Side-chain swaps in a minibinder against ribosomal RNA large subunit methyltransferase H

The target is ribosomal RNA large subunit methyltransferase H from Flavobacteriales.

Target sequence: MNHFVKYKLIVVGKTGNKNFENLNSNYVNRIDNLVKFEVIEIIPKKNLKNNTQVKIDHECNLILGRIRSDEIVIILDDKAKNPSSTEFSNFIKNLSIYKRKNIVFVVGGHMGFNKKVKERADHKISFSKMTFNHKMIRLFFLEQFYRAITIIKNHPYHNE

Starting binder: MSALDQFMRFANRLLDDFLDAWLKAFRSLAKDSDDGDSGDNQEMIRAILALLEKVERRRRRRQ

Predicted starting complex, target first:
């Protein structure tokens, strides 16, 4: 693993449930012990006009504002390919070694992504065929990412 | 494979301590009246909780 590659997860909205927050924090702390990792919570403005496209564009502009031009962007899309834990770990390992760029994962809001975010994305990935809300997707990502990092680092967690 | 079958395979791989934390989180979420979404979201939460509880019951029988 390249020691200089940093990871971040951009999510929309707060979890709002202390048991989910505690579980998420446990995963985040475990991940951060193995690689440099942070979570950025995008908080959209309240009281936007009743136009879905205006709300989507606002969320996506906030997301894009947290992404640097030199970062690899991976959006979570439930219609994308769903890799195994080993496939995901190899994907991350290859990006970190050969691209030497920081890696950004993005979980959108319930309205999805606009064209700008989709065009910025370098990759799309899915972790479940189940349609989760964004609280559950965030948790599921954290578990799968932790599992992938433990595979890369030969840390005892994954046993398939 | 169905989405629920896929989740069941995932849940069976959770360590006991994580399974307990997942159960606690989903029980709490099932009680949460202000999740912002409709009954479809609550149906999914309850379905996931039922699967997690099934895994827990199976583990107790083996132990």
């Amino acid at each position: 693993m390249n020691h200089f590659v940093k990871y971040k997860l951009i999510v929309v909205g707060k979890t709002g449930n202390k048991n989910f927050e505690n579980l998420n924090s446990n995963y985040v702390n475990r991940i951060d012990n193995l690689v440099k990792f942070e979570v950025i919570e995008i908080i959209p403005k309240k009281n936007l006009k009743n136009n879905t496209q205006v709300k989507i564009d606002h969320e996506c502009n906030l997301i894009l504002g947290r992404i640097r031009s030199d970062e690899i962007v991976i959006i979570l899309d439930d219609k994308a390919k769903n890799p195994s834990s080993t496939e995901f770990s190899n994907f991350i390992k290859n990006l970190s070694i050969y691209k030497r760029k920081n890696i950004v994962f993005v979980v959108g809001g319930h309205m999805g992504f606009n064209k700008k975010v989709k065009e910025r994305a370098d990759h799309k990935i899915s972790f479940s065929k189940m349609t989760f809300n964004h609280k559950m997707i965030r948790l599921f990502f954290l578990e799968q990412f932790y599992r992938a990092i433990t595979i890369i680092k030969n840390h005892p967690y994954h046993n398939e | 494979m169905s989405a629920l079958d896929q989740f069941m395979r995932f849940a069976n791989r959770l360590l006991d301590d994580f399974l307990d934390a997942w159960l606690k989180a989903f029980r709490s979420l099932a009680k949460d009246s202000d999740d912002g979404d409709s009954g479809d979201n609550q149906e999914m939460i309850r379905a996931i909780l039922a699967l997690l509880e099934k895994v827990e019951r199976r583990r107790r029988r083996r132990q």

All structures and binding effects here are computed predictions, and none is an experimental finding.

Predicted affinity increases over the starting design following the binder swaps Gln6→Arg, Phe18→Leu and Ala21→Gly. Leu18 keeps the ring's packing against target Tyr27, Arg30 and Tyr157, and the binder's neighboring Asp17 gains a salt bridge to Arg30, perhaps because leucine leaves more room. Arg6 gives up glutamine's hydrogen bonds to target Asn82 and the Lys129 backbone, while Gly21, like alanine, only grazes target Leu23. No single swap can take the credit, and all three carry forward.

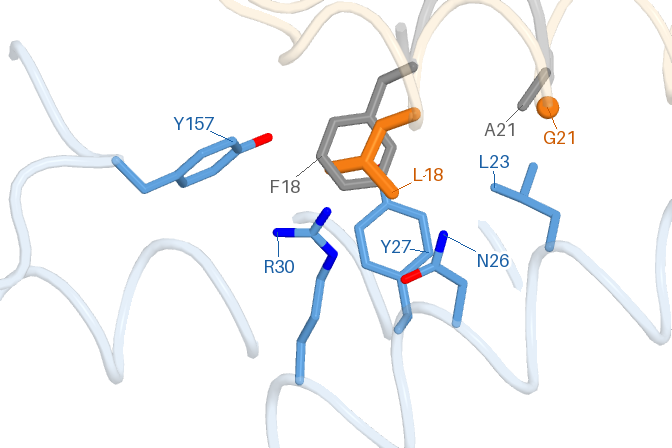
Phe18→Leu and Ala21→Gly near target Leu23, Tyr27, Arg30 and Tyr157, with old side chains gray, new ones orange and target residues blue. These views use one predicted model apiece and draw its polar contacts as dashes; a bond that most other predictions lack is treated as absent in the text.

Two changes are made to the binder, Ala25→His and Phe26→Trp, and the predicted outcome for binding is a steep decline. Ala25 sits against target Asn19 and Phe20, and Phe26 against Phe20 and Met136. The mutant cannot be placed reliably on the target, possibly because two larger side chains crowd this patch. It is dropped.

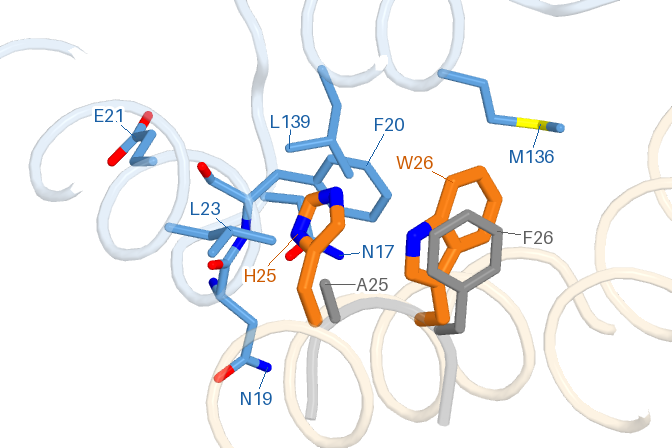
Ala25→His and Phe26→Trp, laid onto the earlier design's pose, near target Asn19, Phe20 and Met136.

After Arg6→Ser and Leu14→Tyr, the binder is predicted to bind more loosely than the best design so far. Serine loses arginine's light touch on target Asn82 and Pro83. Tyr14, in the loop after the first helix, lies against target Tyr157, His158 and Asn159, making more contact than leucine does. The contacts do not explain the decline, and neither swap stays.

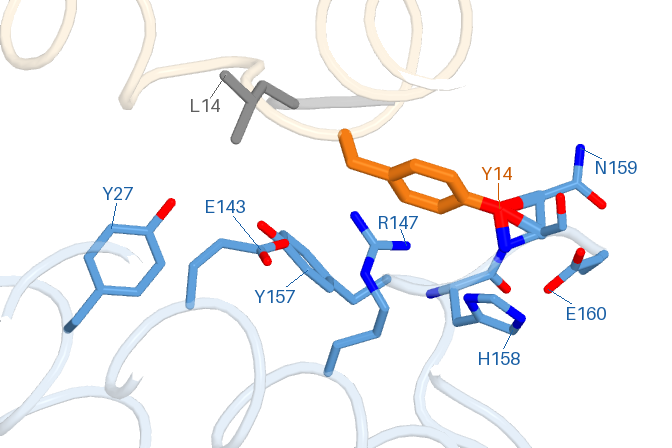
Leu14→Tyr near target Tyr157, His158 and Asn159.

I'd call Ala3→His with Leu14→Tyr a loser for predicted binding. Position 3 leaves target Met130 for Ser128, and this time Tyr14 only brushes target Arg147. Tyrosine at 14 is common to both weaker mutants and settles differently in each, which suggests a poor fit, though it is never tested alone. The pair is set aside.

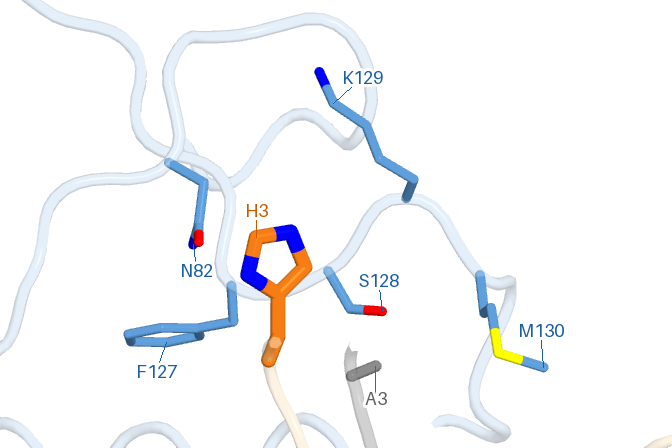
Ala3→His near target Ser128, Lys129 and Met130.

Should the binder carry Leu15→Tyr and Ile45→Arg, its affinity is expected to hold steady. Tyrosine rests on target Tyr157 just as leucine does, and Arg45, in the third helix, leans on target Met136, which isoleucine hardly reaches. The extra bulk brings no evident gain, so the best design so far stands.

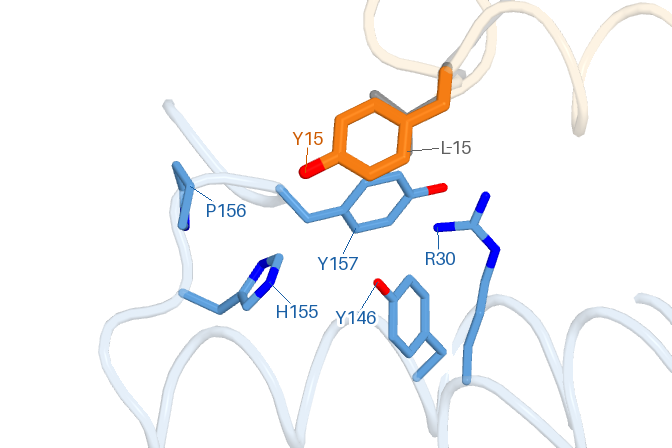
Leu15→Tyr near target Arg30, Pro156 and Tyr157.

The next mutant has Ala3→Glu and Leu15→Phe; computed affinity roughly matches the best design so far. Glu3 keeps target Met130 and adds packing on Lys129, without a salt bridge. Phe15 keeps target Tyr157 and reaches Glu160. A ring at 15 again seems tolerated but unrewarded, and the swaps are not kept.

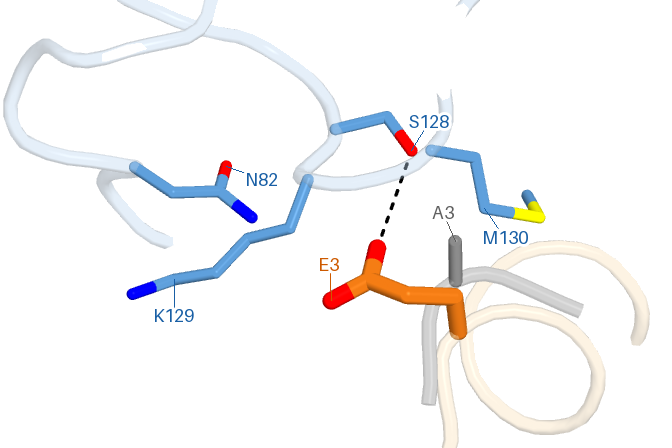
Ala3→Glu near target Lys129 and Met130.

Predicted affinity decreases sharply following Asp17→Glu and Trp22→Leu, with the best design so far as reference. Binder Trp22 lies among target Leu23, Leu139 and Phe140 and hydrogen bonds to Tyr27, while Asp17 pairs with target Arg30. The mutant has no dependable bound arrangement and is discarded. Glutamate preserves the charge, so the likelier cause is leucine, which has neither the indole's broad face nor its hydrogen bond donor.

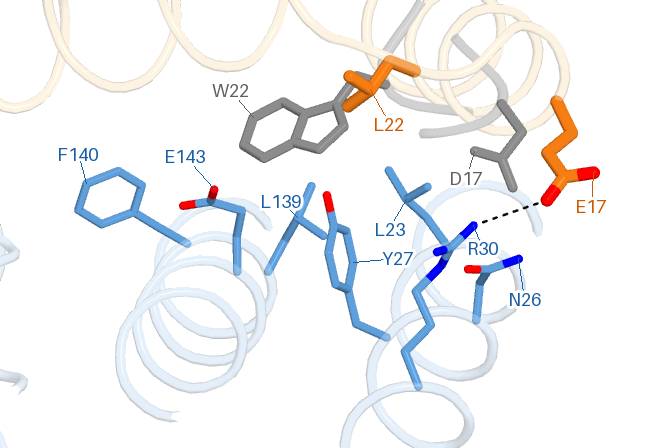
Trp22→Leu and Asp17→Glu near target Leu23, Tyr27, Arg30, Leu139 and Phe140.

The binder next receives Trp22→Asn and Ile45→Val, and the modelled outcome is a large decline in binding. Again no convincing complex emerges. Ile45 has only a glancing contact with target Met136, so suspicion falls on position 22, where a small polar amide is a poor match for a hydrophobic hollow. Both original residues stay.

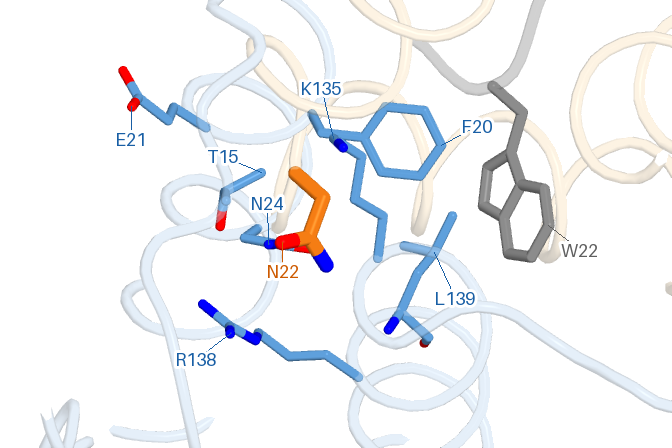
Trp22→Asn, laid onto the earlier design's pose, near target Phe20, Lys135 and Leu139.

After Arg13→Ala and Asp35→Val, the binder is predicted to bind about as before. Alanine removes a positive charge close to target Arg147, but also a hydrogen bond to the Asn159 backbone and packing on Asn159 and Glu160. These effects may cancel. Val35, in a loop, loses aspartate's faint contact with target Lys135. The mutant is not adopted.

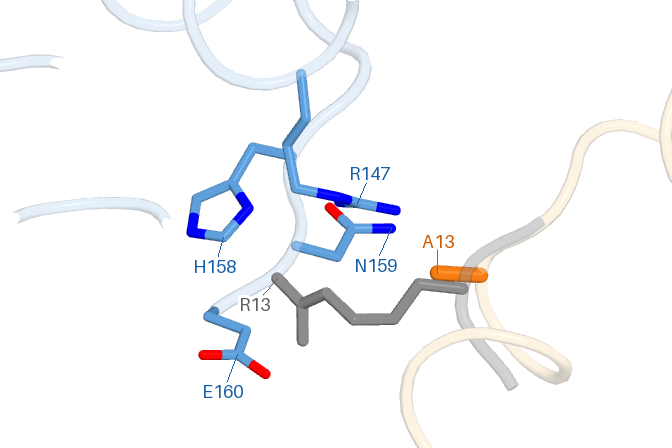
Arg13→Ala near target Arg147, Asn159 and Glu160.

I'd call Leu15→Pro with Phe26→Val a winner for predicted binding. Proline still rests on target Tyr157 and may stiffen the loop between the first two helices. Valine gives up packing on target Phe20 and scarcely reaches Met136, but the binder's Leu29 now settles against Met136. The large ring at 26 appears dispensable, although either swap could supply the gain. This becomes the best design so far.

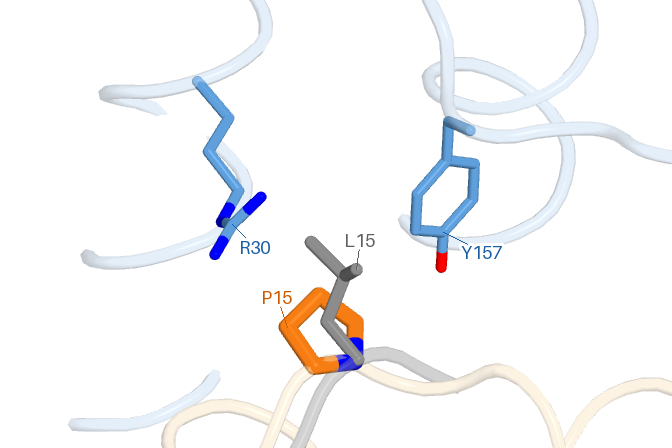
Leu15→Pro near target Arg30 and Tyr157.

Should the binder carry Arg9→His, Trp22→Ile and Leu29→Gln, its affinity is expected to fall steeply. Position 9 makes no lasting contact either way. Ile22 retains target Leu23 and Leu139 but loses Phe140 and the hydrogen bond to Tyr27, and polar Gln29 no longer packs on target Phe20 and Met136. Binder Asp17 and Leu18 also lose contacts. Two hydrophobic anchors appear to weaken together, and the mutant is dropped.

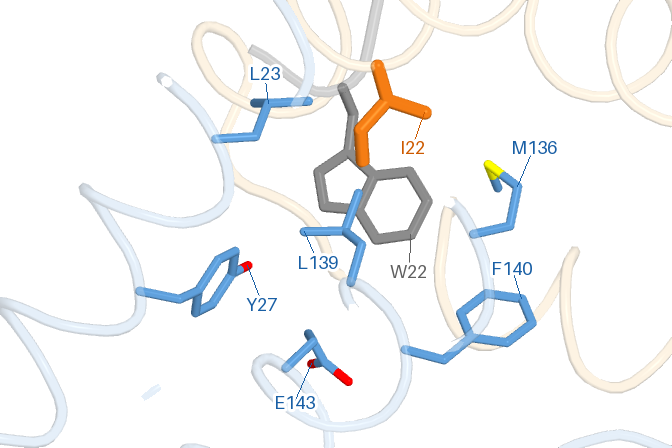
Trp22→Ile near target Leu23, Tyr27, Leu139 and Phe140.

The next mutant has Leu18→Phe and Met44→Phe; computed affinity is decreased relative to the best design so far. Phe44 covers target Met130 and Phe132 as methionine does. The restored Phe18 keeps target Tyr27, Arg30 and Tyr157 but loses Asn26, and binder Asp17 loses its hydrogen bond to that asparagine. This fits a preference for leucine at 18, though Phe44 may share the blame. Neither is kept.

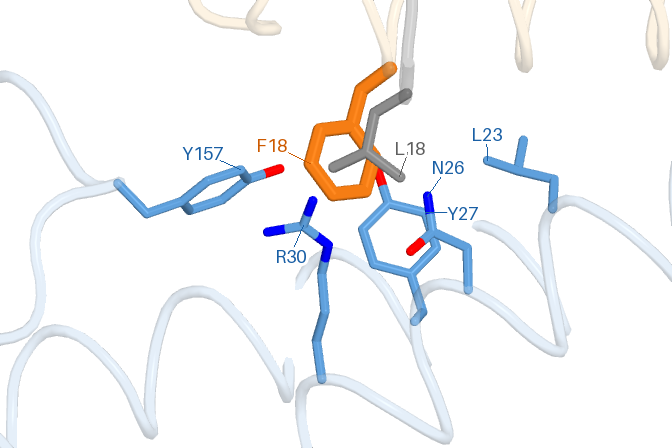
Leu18→Phe near target Asn26, Tyr27, Arg30 and Tyr157.

Predicted affinity is maintained following Phe7→Arg and Arg9→Lys. Arg7 still packs on target Phe140, adds Met130, and hydrogen bonds to Asn82 and the Phe127 backbone, while binder Ala3 loses Met130. Lys9, like arginine, finds no stable partner. Arginine's long stem seems able to stand in for the ring, but the best design so far is unchanged.

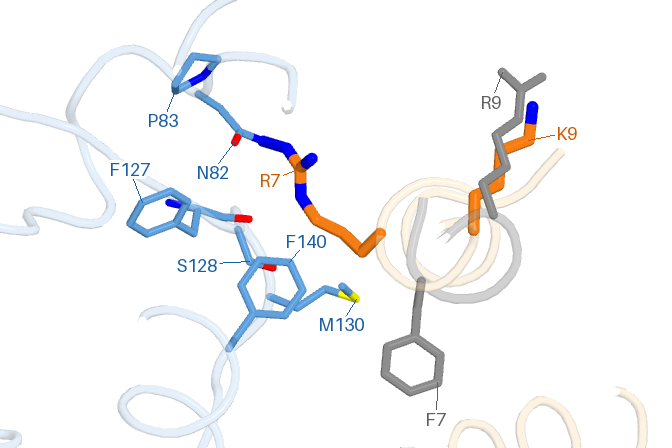
Phe7→Arg and Arg9→Lys, with the old binder laid onto the new pose, near target Asn82, Phe127, Met130 and Phe140.

Three changes are made, Phe10→Val, Asp17→Asn and Lys24→Ala, and the predicted outcome is essentially no change in binding. Val10 packs on target Phe140 as well as Glu143. Asn17 forfeits the salt bridge to target Arg30 and the hydrogen bond to Asn26, and Ala24 nearly lets go of target Asn19. Gains elsewhere, including a hydrogen bond from binder Arg6 to target Gln144, may compensate. The salt bridge looks nonessential, but the swaps do not carry forward.

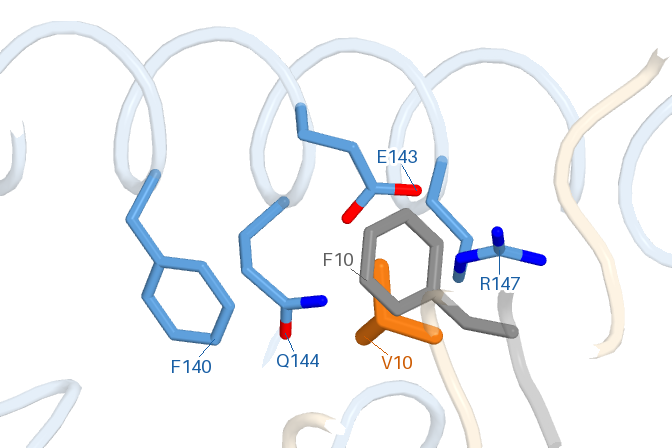
Phe10→Val near target Phe140, Glu143 and Arg147.

After Pro15→Arg and Ala25→Gly, the binder is predicted to bind more loosely. Arg15 keeps target Tyr157 and hydrogen bonds to the Pro156 backbone, but brings a positive charge close to Arg30. Gly25 loses the methyl group that fits against target Asn19 and Phe20, and glycine tends to destabilize helices. Binder Asp17 and Leu18 also part from target Asn26. Either swap could be responsible, and both are dropped.

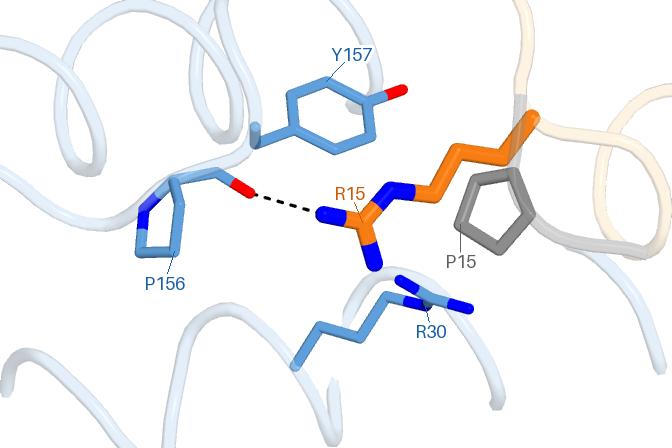
Pro15→Arg near target Arg30, Pro156 and Tyr157.

I'd call Asp5→Glu with Ser28→Glu neutral for predicted binding. Position 5 stays clear of the target. Glu28 trades serine's hydrogen bond to target Asn17 for packing on Asn17 and Asn19, and for hydrogen bonds to Asn19 and the backbone of Asn19 and Phe20. Binder Ala25 loses Asn19. The cost of pulling glutamate out of water may offset its richer network, and the swaps are not retained.

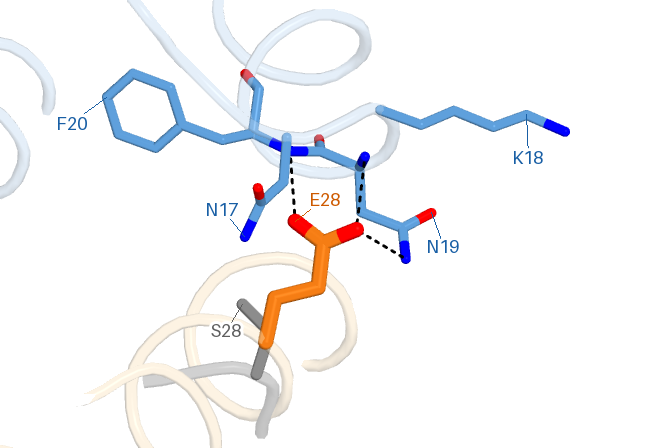
Ser28→Glu near target Asn17, Asn19 and Phe20.

Should the binder carry Arg13→Gln and Asn41→Gln, its affinity is expected to rise. Gln13 gives up a salt bridge to target Glu160 but hydrogen bonds to Arg147 and the Asn159 backbone. A neutral amide plausibly suits that arginine's surroundings while offering bonds that alanine cannot. Gln41, a methylene longer than asparagine, goes from skimming target Thr131 and Phe132 to packing on both and on Asn133, with a hydrogen bond to the Phe132 backbone. Both may contribute, and this is now the best design so far.

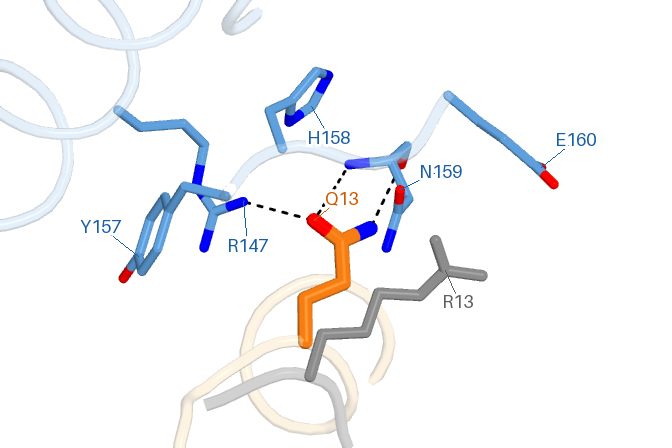
Arg13→Gln near target Arg147, Asn159 and Glu160.

The next mutant has Arg6→Met and Leu18→Ile; computed affinity is decreased relative to the best design so far. Arg6 by now hydrogen bonds to target Asn82 and the Pro83 backbone, and methionine holds neither. Ile18 keeps target Tyr27 and Arg30 but loses Asn26 and Tyr157. Binder Gln13 lets go of target Asn159, and Asp17 of target Asn26. The pair is dropped.

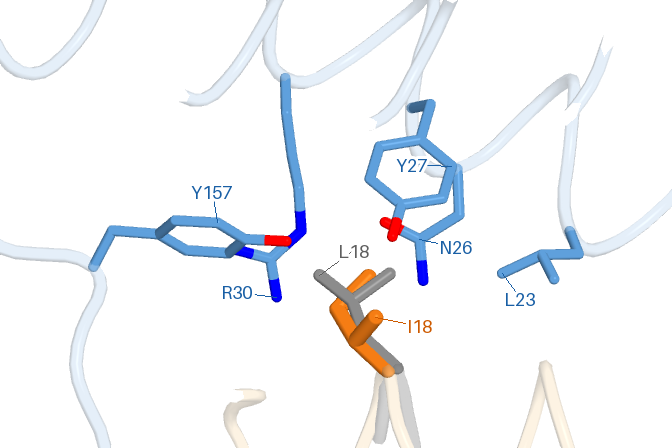
Leu18→Ile near target Asn26, Tyr27, Arg30 and Tyr157.

Predicted affinity decreases following Arg6→Pro and Leu18→Ile. Proline loses the same hydrogen bonds and may disturb the first helix. Ile18 now reaches target Leu23 and keeps Asn26, but again misses Tyr157, perhaps because it branches closer to the backbone than leucine. Binder Gln13 again loses target Asn159. Since both isoleucine mutants also lack Arg6, the effects cannot be separated. Neither swap is kept.

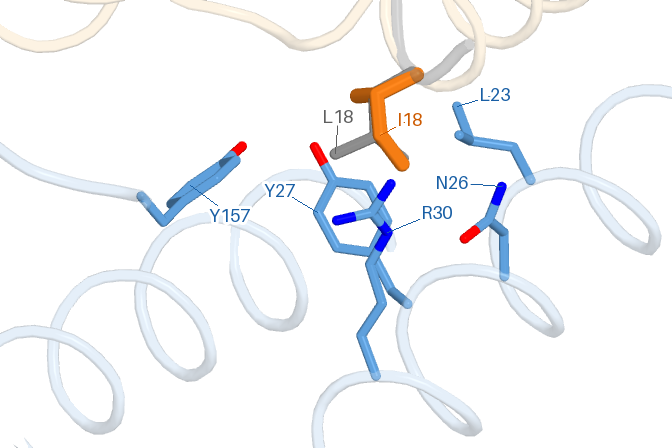
Leu18→Ile near target Leu23, Asn26, Tyr27 and Tyr157.

The best design overall carries Gln6→Arg, Arg13→Gln, Leu15→Pro, Phe18→Leu, Ala21→Gly, Phe26→Val and Asn41→Gln. It is predicted to bind far better than the starting design, with a confidently modelled interface.

Final binder: MSALDRFMRFANQLPDDLLDGWLKAVRSLAKDSDDGDSGDQQEMIRAILALLEKVERRRRRRQ

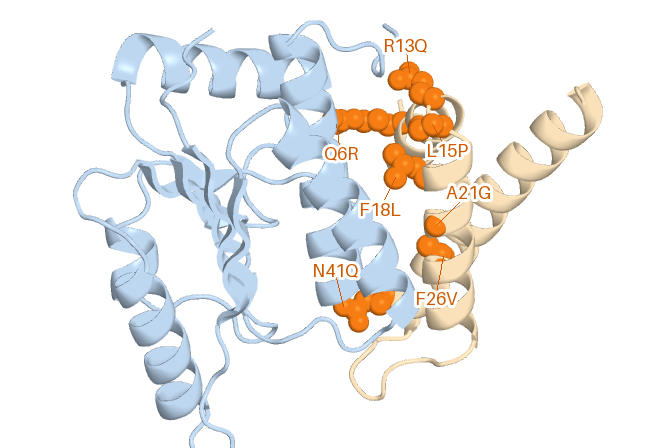
The whole final complex, with the target pale blue, the binder pale orange and side chains that differ from the start as orange spheres.

The predictions favor, above all, a tryptophan at binder position 22, packed against target Leu23, Leu139, Phe140 and Glu143 and hydrogen bonded to Tyr27. Every mutant that replaces it fares far worse. Because swaps always come in groups, the other preferences are more tentative. Around that anchor, the predictions favor modest nonpolar side chains: leucine at 18 against target Tyr27, Arg30 and Tyr157, proline at 15 on Tyr157, alanine at 25 on Asn19 and Phe20, and leucine at 29 on Phe20 and Met136, with valine sufficient at 26. Binder Phe7 and Phe10 cover target Phe140 but tolerate some substitution, while Met44 and Ile48 cover target Met130.

At the edges, the predictions favor polar side chains that reach a partner: arginine at 6 for target Asn82 and Pro83, glutamine at 13 for Arg147 and Asn159, and glutamine at 41 for the Thr131 to Asn133 loop. Binder Asp17 complements target Arg30 but appears replaceable. The predictions argue against enlarging 25 and 26 together, tyrosine at 14, and combinations that put arginine at 15, glycine at 25, or isoleucine or phenylalanine at 18. Added contacts alone often bring no predicted gain.